A lone histidine, set in a loop, stood out in a binding site otherwise rich in prolines and aliphatic side chains. The site belonged to a TauD/TfdA family dioxygenase from Actinomycetes, the target of a helical minibinder of 90 residues.

Target sequence: MIGGLPVDQAALPTTPTVPGSVQRQAIISAAVLTMVACGLGEPLAYLGEKTGALVQDVVPVPGQETFHGNAGSAPLSFHTENGFHPHPPDYVIFLCLRADHDQIAGMRIAGIRQTLPLLTPANRQALFASEFITTPPPSFSPDAAATESDVKPRPVLWGAAEDPDIRMAQLVTLPLNPQDAAALTEFGRACEATARTLRLTPGDLVVIDNRVTVHGRTAFHPRYDGADRWLQRTYVTADLRRSRDHGPHDGHILAR

Starting binder: FSFPREKRVELAQRVSRLHRVFPDIEKMKEVGDALLVVDHDTEEERERARKIIEEVDERYEKAKEEGKLTEEMEEDIEIILSALREKVDA

Structure prediction before any mutation:
Amino acid sequence: MIGGLPVDQAALPTTPTVPGSVQRQAIISAAVLTMVACGLGEPLAYLGEKTGALVQDVVPVPGQETFHGNAGSAPLSFHTENGFHPHPPDYVIFLCLRADHDQIAGMRIAGIRQTLPLLTPANRQALFASEFITTPPPSFSPDAAATESDVKPRPVLWGAAEDPDIRMAQLVTLPLNPQDAAALTEFGRACEATARTLRLTPGDLVVIDNRVTVHGRTAFHPRYDGADRWLQRTYVTADLRRSRDHGPHDGHILAR
Amino acid sequence: FSFPREKRVELAQRVSRLHRVFPDIEKMKEVGDALLVVDHDTEEERERARKIIEEVDERYEKAKEEGKLTEEMEEDIEIILSALREKVDA
């Protein structure tokens, strides 16, 4: 986590309240995010999310308090960012522009090295099997025929047995049988037991290694008064070639 | 009673598309669990499944009346309802 980055609070506009908000005018926070992203790898976006914007607003939206994503203010369960996608980002970067009014909103983070030892051998084995389907958001398939957006069974854990990668979203990952469901429940409890809470203030930047962590958020109370919690987010891939079958043109914006 | 794996994958895919029709993620997960996770061995479990079927039926009929369903969405819901009834009565 890096603090004290320039966000120019005095010149910052009011916190947006619309779904899919992105900033059309250049603001210094977007330049900061882009420079950090380019230092880590290649900036990545998805056409099905915020119309392919590389820098996205994360703000509460009136009437969407329980929505599972950017717009909500109820607790957000543990997930891999875009875990439904065959090419999720390697890193997710958040920059805080405004904290929530009560300063109670916290980013929850759980890493595989802390959670894995809490799992039984049987449940670890179940999580490595291709027995889980993670539901994509509705926006990712509006113009792709349903045939290309059909999800496939995937493991929750994969790679090295003692240091695996994670692909999971507690609310939208469907297990295919009772044993898979039990394993997923235990994994969720292990994430809860080992999670750390980060409370961001203006100018704080967090880099999440999306391959080996899951993240969520605690509840908070928006007022919709122009001063609500406002983060900006961008994604990073280490290698654009891995997603070249989804990325037309220069490959930074994945079309499906 | 459990469906063969190929059928379970198909059902899970159809359930995941329900989110586009009924934007209530908790209900989507509840339907998925009733199809794929719960064995329905107790009367309490079977009664819960019947309530799930009723609620899906009600939302389906309302969406049909409003003209909001494509043929694909209708097929998804019909197959899900048929599978739920089969599993509950098994």
């Amino acid at each position: 986590m890096i603090g004290g980055l320039p966000v120019d609070q005095a010149a910052l506009p009011t916190t947006p309240t619309v779904p899919g908000s992105v900033q059309r005018q250049a603001i210094i926070s977007a330049a900061v995010l882009t420079m950090v992203a380019c230092g880590l790898g290649e900036p990545l976006a998805y056409l099905g999310e915020k119309t392919g914007a590389l820098v996205q607003d994360v703000v509460p939206v009136p009437g969407q308090e329980t929505f599972h994503g950017n717009a909500g203010s109820a607790p957000l369960s543990f997930h891999t960012e875009n875990g439904f996608h065959p090419h999720p980002p390697d890193y997710v970067i958040f920059l805080c522009l405004r904290a929530d009014h009560d300063q109670i909103a916290g980013m929850r983070i759980a890493g595989i090295r802390q959670t894995l030892p809490l799992l039984t051998p049987a449940n670890r084995q179940a999580l490595f099997a291709s027995e889980f389907i993670t539901t994509p958001p509705p926006s990712f398939s509006p113009d792709a025929a349903a045939t290309e957006s059909d999800v496939k069974p995937r493991p929750v854990l994969w790679g090295a047995a003692e240091d695996p990668d994670i692909r999971m979203a507690q609310l939208v990952t469907l297990p295919l049988n009772p044993q898979d469901a039990a394993a997923l429940t235990e994994f969720g409890r292990a994430c809860e037991a080992t999670a750390r809470t980060l409370r961001l203030t203006p100018g704080d930047l967090v880099v999440i290694d999306n391959r080996v962590t899951v993240h969520g958020r605690t509840a908070f109370h928006p007022r919709y008064d122009g001063a609500d919690r406002w983060l900006q987010r961008t994604y990073v891939t280490a290698d654009l070639r891995r997603s070249r079958d989804h990325g037309p043109h220069d490959g930074h914006i994945l079309a499906r | 009673f459990s469906f063969p794996r190929e059928k379970r994958v198909e059902l899970a895919q159809r359930v995941s598309r329900l989110h586009r029709v009924f934007p209530d993620i908790e209900k989507m997960k509840e339907v998925g669990d009733a199809l794929l996770v719960v064995d329905h061995d107790t009367e309490e479990e079977r009664e819960r499944a019947r309530k799930i079927i009723e609620e899906v039926d009600e939302r389906y009929e309302k969406a049909k009346e409003e003209g909001k369903l494509t043929e694909e969405m209708e097929e998804d819901i019909e197959i899900i309802l048929s599978a739920l009834r089969e599993k509950v009565d098994a």

All structures and effects described here were computed, and none was measured. Each step mutated the baseline, the best design up to that point, and was compared with it. Below, His68 and all residues numbered above 90 belong to the target, and the rest to the binder.

## Step 1: Ala12 and Met28

In p.Ala12Tyr/p.Met28Phe, aromatic rings replaced a first-helix alanine lying against target Ile133 and a second-helix methionine touching Thr135 and Val172. The modelled interface deteriorated sharply. Tyr12 reached Leu174, Pro175 and Leu176, and Phe28 shifted to Leu174, which binder Val15 no longer touched. The rings may have crowded the existing packing.

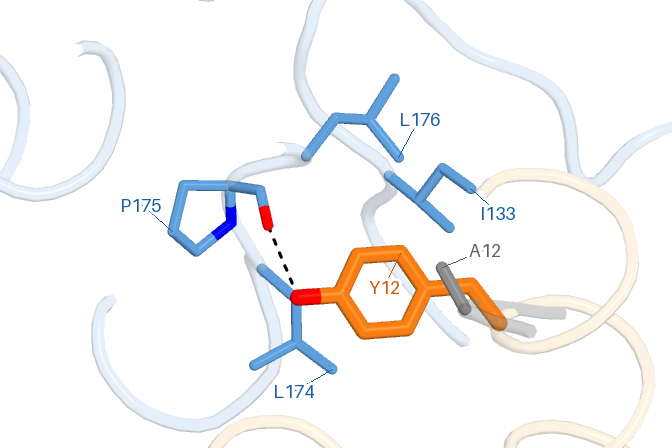
Close-up of p.Ala12Tyr with Ile133, Leu174, Pro175 and Leu176, showing the old side chain in gray, the new in orange and target residues in blue. Here and below, any dashes link polar atoms that lie close in one sampled model; the text counts only contacts that most of the models share.

## Step 2: Gln13 and Leu36

The pair p.Gln13Met/p.Leu36His altered a glutamine hydrogen-bonded to the backbone of target Val151 and a leucine resting on Leu176. A large deterioration followed in the model. Met13 could not keep that bond, and His36 met Leu176 with a more polar surface; either could have been costly.

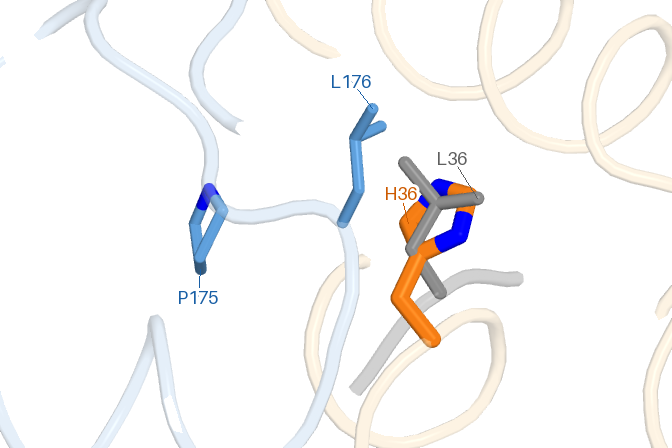
p.Leu36His beside target Pro175 and Leu176.

## Step 3: Arg8, Lys29 and Leu36

Before p.Arg8Val/p.Lys29Arg/p.Leu36Gln, Arg8 bonded to the backbone of target Leu176, Lys29 lay on Leu174, and Leu36 on Leu176. The modelled interface deteriorated greatly, and the binder could not be placed reliably. Valine's inability to replace the arginine's hydrogen bond was one possible cause.

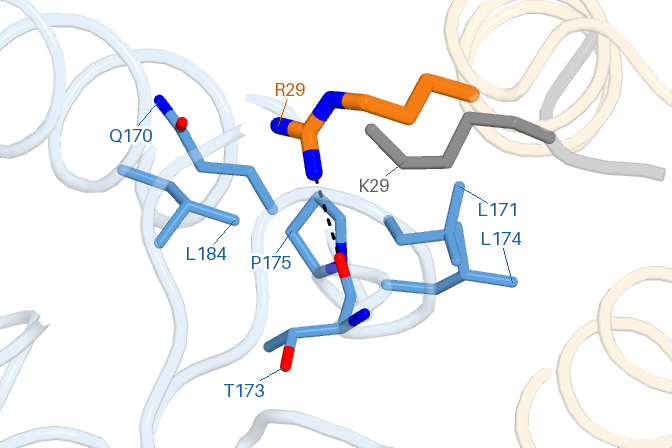
p.Lys29Arg near target Gln170, Leu171, Leu174 and Pro175.

## Step 4: Gln13 and Ser16

The mutations p.Gln13Arg/p.Ser16Gln lengthened the partner of target Val151 and a serine that sat against Thr135. The modelled interface deteriorated. Yet Arg13 kept its backbone bond and added a salt bridge to Glu148, while Gln16 bonded to Ile133, Thr135 and Val172. These contacts did not explain the loss.

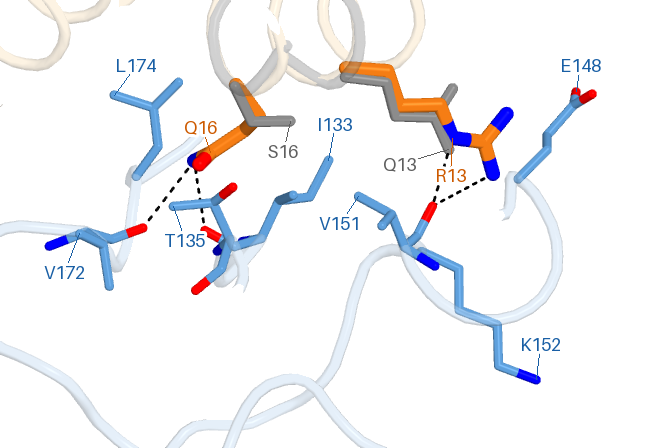
p.Gln13Arg/p.Ser16Gln with target Ile133, Thr135, Glu148, Val151 and Val172.

## Step 5: Arg5, Arg8 and His19

Next came p.Arg5Glu/p.Arg8Tyr/p.His19Val. Arg5 had engaged target Glu131 and the Ser130 backbone, Arg8 the Leu176 backbone, and His19 the ring of Pro138. The modelled interface deteriorated severely, leaving no dependable binding mode. An acid facing Glu131 plausibly turned attraction into repulsion, although the mutations were not separated.

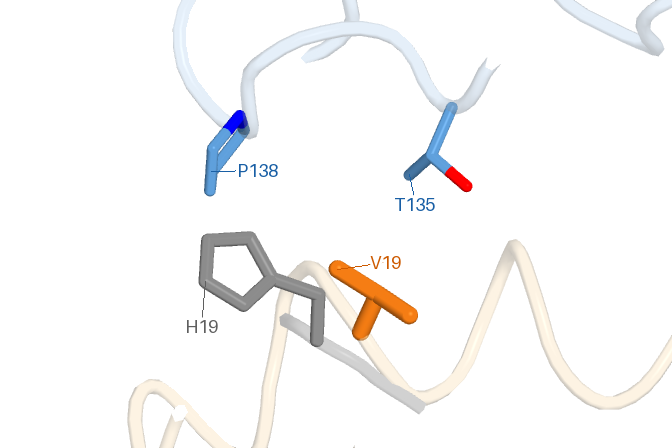
p.His19Val laid onto the earlier design's pose, with target Thr135 and Pro138.

## Step 6: Arg5, Arg20 and Asp39

With p.Arg5Met/p.Arg20Lys/p.Asp39Glu, the partner of target Glu131 changed along with residues that grazed Pro138 and Ser141 (Arg20) and Pro178 (Asp39). The modelled interface deteriorated. Met5 lay against Glu131 and Leu176 without a salt bridge or backbone bond, probably the main loss, since Lys20 and Glu39 remained peripheral.

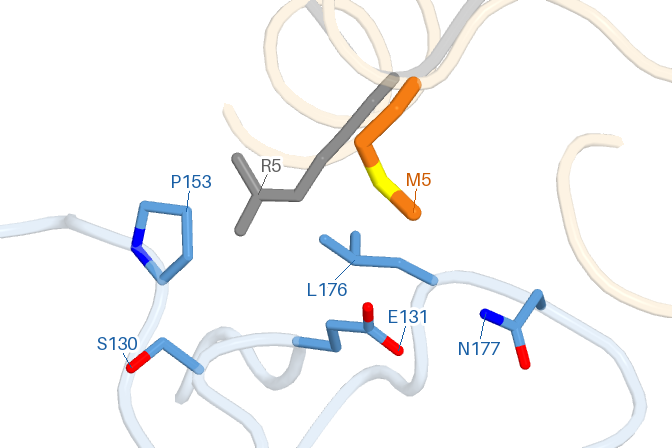
p.Arg5Met with target Ser130, Glu131 and Leu176.

## Step 7: Arg8, Ser16 and Val37

The variant p.Arg8Pro/p.Ser16Gln/p.Val37Tyr replaced residues contacting target Leu176, Thr135 and Ala181, respectively. Deterioration of the modelled interface was severe, and no credible placement emerged. Proline removed the arginine's hydrogen bond and may also have distorted the first helix.

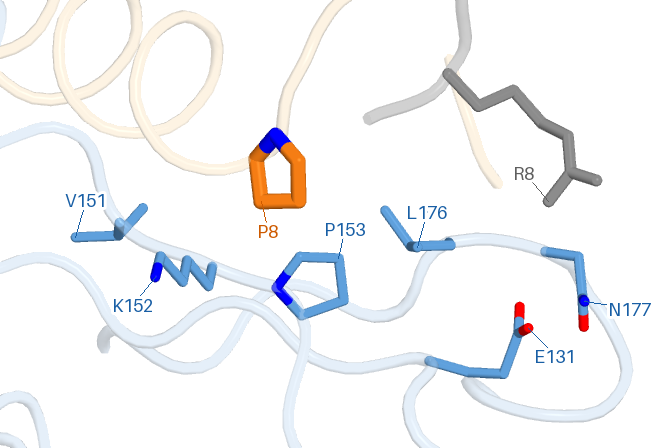
p.Arg8Pro laid onto the earlier design's pose, near target Glu131, Pro153 and Leu176.

## Step 8: Val15 and Lys29

Both residues changed by p.Val15Ala/p.Lys29Leu had rested on target Leu174, one from each helix. The modelled interface deteriorated markedly. Ala15 scarcely reached that leucine and Leu29 turned to Leu171, suggesting that a hydrophobic patch had lost its cover.

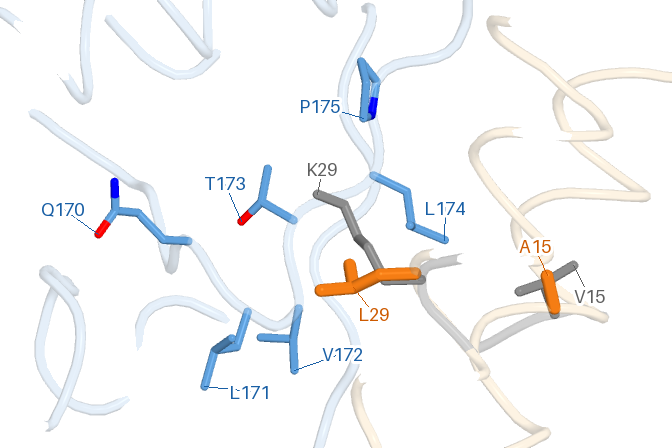
p.Val15Ala/p.Lys29Leu around target Leu171 and Leu174.

## Step 9: Ala12, Lys29 and Leu36

In p.Ala12Trp/p.Lys29Ser/p.Leu36Phe, the original side chains had touched target Ile133, Leu174 and Leu176, in that order. The modelled interface deteriorated steeply, and the binder's position became uncertain. Like tyrosine earlier, tryptophan may have been too large for position 12, though its effect was not isolated.

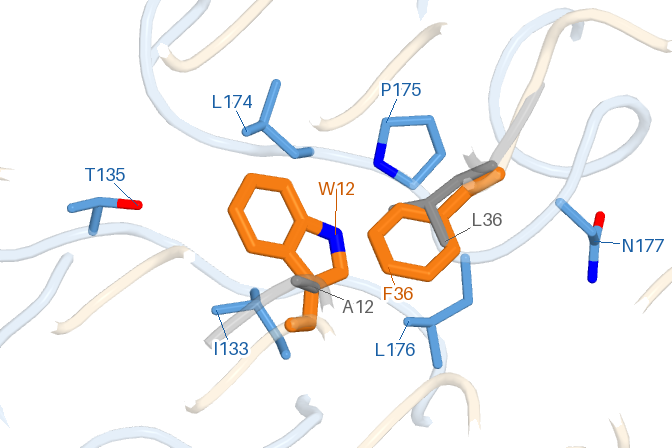
p.Ala12Trp/p.Leu36Phe with target Ile133, Leu174 and Leu176.

## Step 10: Arg20 and Leu36

The pair p.Arg20Gly/p.Leu36Val shortened an arginine brushing target Pro138 and Ser141 and the leucine on Leu176. In the model, the interface deteriorated. Val36 met Leu174 instead, and binder Met28 lost Thr135 and Val172. Valine may have lacked the necessary reach, while glycine tends to weaken helices.

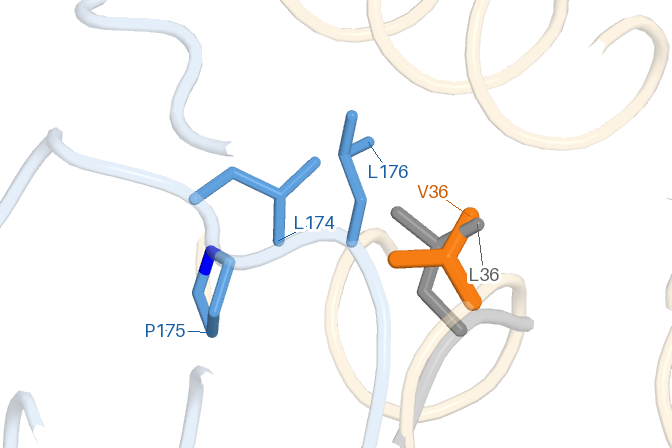
p.Leu36Val beside target Leu174, Pro175 and Leu176.

## Step 11: His19, Ile25 and Val37

Before p.His19Arg/p.Ile25Met/p.Val37Ile, His19 touched target Pro138, Ile25 touched His68, Leu171 and Val172, and Val37 touched Ala181. The modelled interface was essentially unchanged, and the baseline stayed. Arg19 bonded to the Thr135 backbone and Ile37 spread toward Pro175, Asn177 and Pro178, but Met25 lost Leu171. Gains and losses may have cancelled.

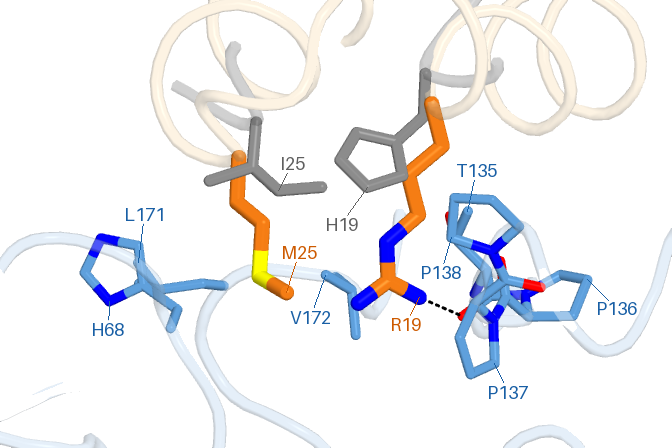
p.His19Arg/p.Ile25Met with target His68, Thr135, Pro138, Leu171 and Val172.

## Step 12: Ser16 and Val37

The mutations p.Ser16Glu/p.Val37Thr put an acid where serine met target Thr135 and a hydroxyl where valine met Ala181. The modelled interface deteriorated substantially. Glu16 bonded to Ser149 and Thr37 added Pro175 and Asn177, but binder Val15 and Met28 lost their packing. The longer, charged residue may have displaced its neighbours.

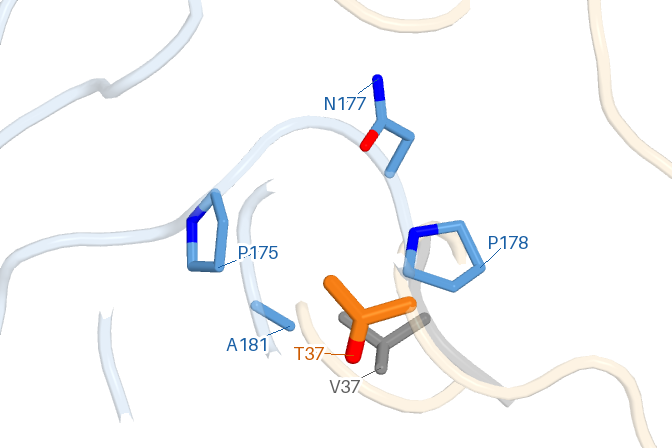
p.Val37Thr with target Pro175, Asn177, Pro178 and Ala181.

## Step 13: Ile25, Met28 and Asp33

The second helix received p.Ile25Lys/p.Met28Leu/p.Asp33Glu. Ile25 had lain on target His68, Leu171 and Val172, and Met28 on Thr135 and Val172; Asp33 had no stable partner. The modelled interface held level, and the mutations were not kept. Lys25 retained the hydrophobic contacts and bonded to the His68 backbone. Leu28 lost touch with the target, perhaps offset by new hydrogen bonds from Ser16, Arg20 and Lys29.

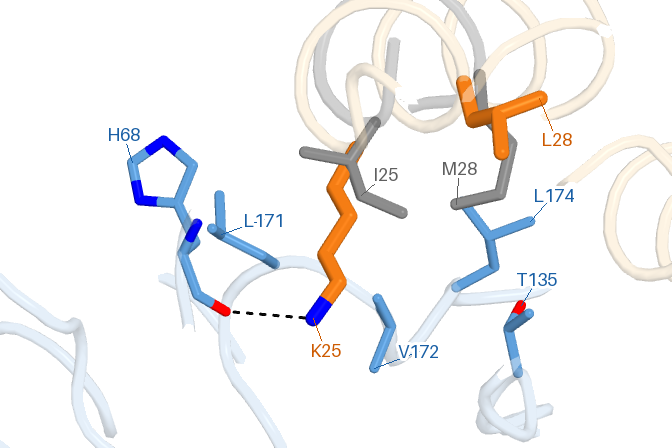
p.Ile25Lys/p.Met28Leu with target His68, Thr135, Leu171 and Val172.

## Step 14: Val9, Gln13 and Ser16

Along the first helix, p.Val9His/p.Gln13Met/p.Ser16Gly replaced the partners of target Pro153, Val151 and Thr135. The modelled interface deteriorated drastically, with no trustworthy arrangement of the chains. Losing polar groups on successive turns, while adding a flexible glycine, could have loosened this helix.

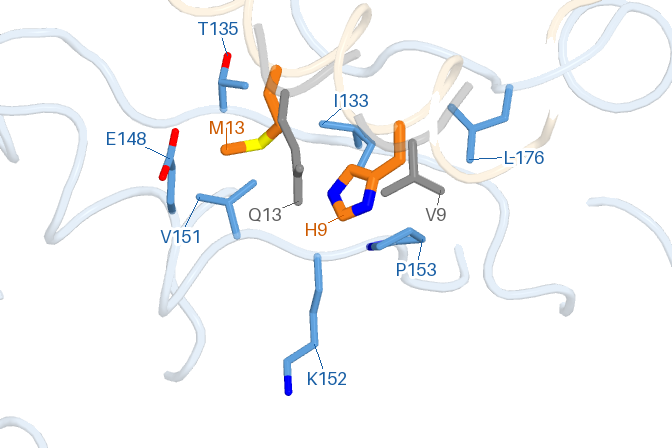
p.Val9His/p.Gln13Met near target Ile133, Val151 and Pro153.

## Step 15: Phe1 and Val37

In p.Phe1Met/p.Val37Ala, the terminal phenylalanine had no lasting target contact, and the valine rested on Ala181. The modelled interface improved, and this variant became the baseline. Met1 remained free, Ala37 skimmed Pro175, Asn177, Pro178 and Ala181, and binder Arg20 gained Ala144. Alanine favors helices, which may have helped, but the contacts offered no clear explanation.

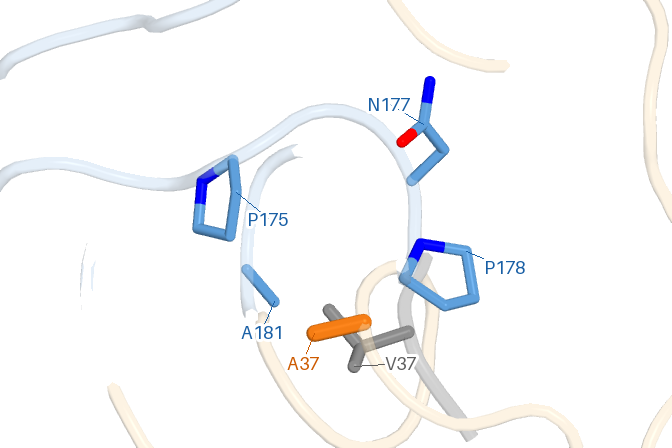
p.Val37Ala with target Pro175, Asn177, Pro178 and Ala181.

## Step 16: His19, Ile25 and Asp33

When p.His19Gln/p.Ile25Lys/p.Asp33Glu was introduced, His19 lay on target Thr135 and Pro138, Ile25 lay on Leu171 and Val172, and Asp33 grazed Leu174 and Pro175. The modelled interface improved, and all three mutations were carried forward. Gln19 hydrogen-bonded to Thr135 and the Leu171 backbone, and Ser16 also bonded to Thr135. Lys25 kept Leu171, while Glu33 stayed marginal. This polar network was a plausible source of the gain, although Gln19 was never tested alone.

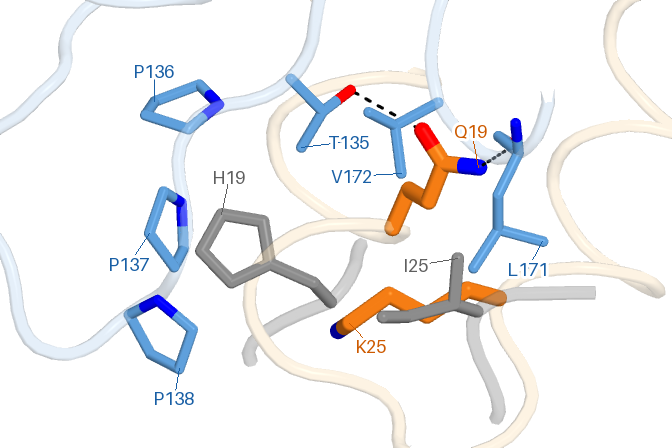
p.His19Gln/p.Ile25Lys with target Thr135, Pro138, Leu171 and Val172.

## Step 17: Ala63, Ile77 and Ile79

The mutations p.Ala63Leu/p.Ile77Arg/p.Ile79Glu fell in the third and fourth helices, at residues with no persistent target contact. The modelled interface deteriorated, so the baseline stood. The new side chains likewise lacked partners, yet Ser16 and Gln19 lost their bonds to Thr135. Replacing isoleucines with charged residues may have disturbed the fold supporting the binding face.

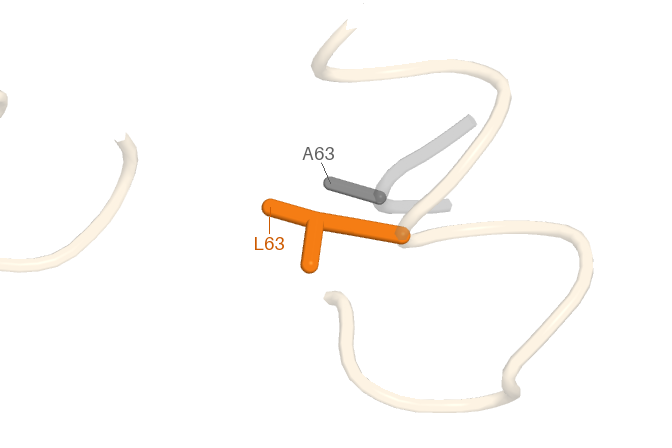
p.Ala63Leu, with no target residue close enough to be drawn.

## The resulting design

The best design came from step 16 and carried p.Phe1Met/p.His19Gln/p.Ile25Lys/p.Asp33Glu/p.Val37Ala. Its interface was confidently predicted and improved on that of the starting binder.

Final binder: MSFPREKRVELAQRVSRLQRVFPDKEKMKEVGEALLAVDHDTEEERERARKIIEEVDERYEKAKEEGKLTEEMEEDIEIILSALREKVDA

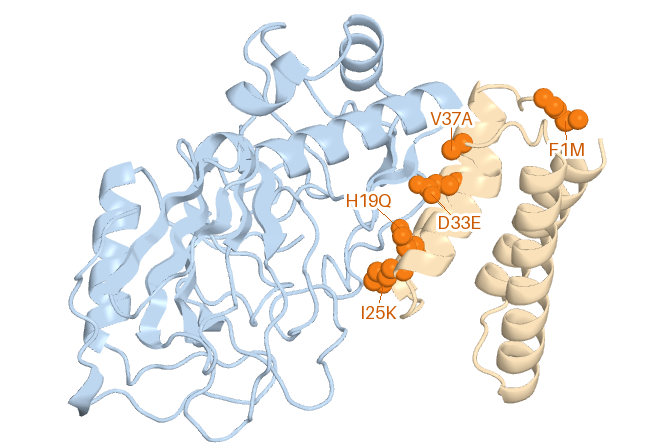
The whole final complex, with the target pale blue, the binder pale orange and side chains differing from the start as orange spheres.

The predictions favored a first helix anchored by polar side chains. Arg5 and Arg8 paired with target Glu131 and bonded to the backbones of Ser130 and Leu176, respectively. Gln13 held the Val151 backbone, Arg17 paired with Glu148, and a small Ser16 joined Gln19 at Thr135, while Arg20 lay along the adjoining prolines.

Modest aliphatic side chains suited the hydrophobic surface: Val9 on target Pro153, Val15 on Leu174, and Leu36 on Leu174 and Leu176. Lysine served at position 25, against Leu171, and at 29, bonded to the Gln170 backbone. Alanine suited positions 12 and 37.

Because mutations always came in groups, the cautions remained inferences. The predictions disfavored removing Arg5 or Arg8, placing aromatic rings at position 12, lengthening Ser16, replacing Lys29 or Leu36, and introducing charge at the fourth helix's isoleucines. Additional contacts alone did not reliably improve the modelled interface.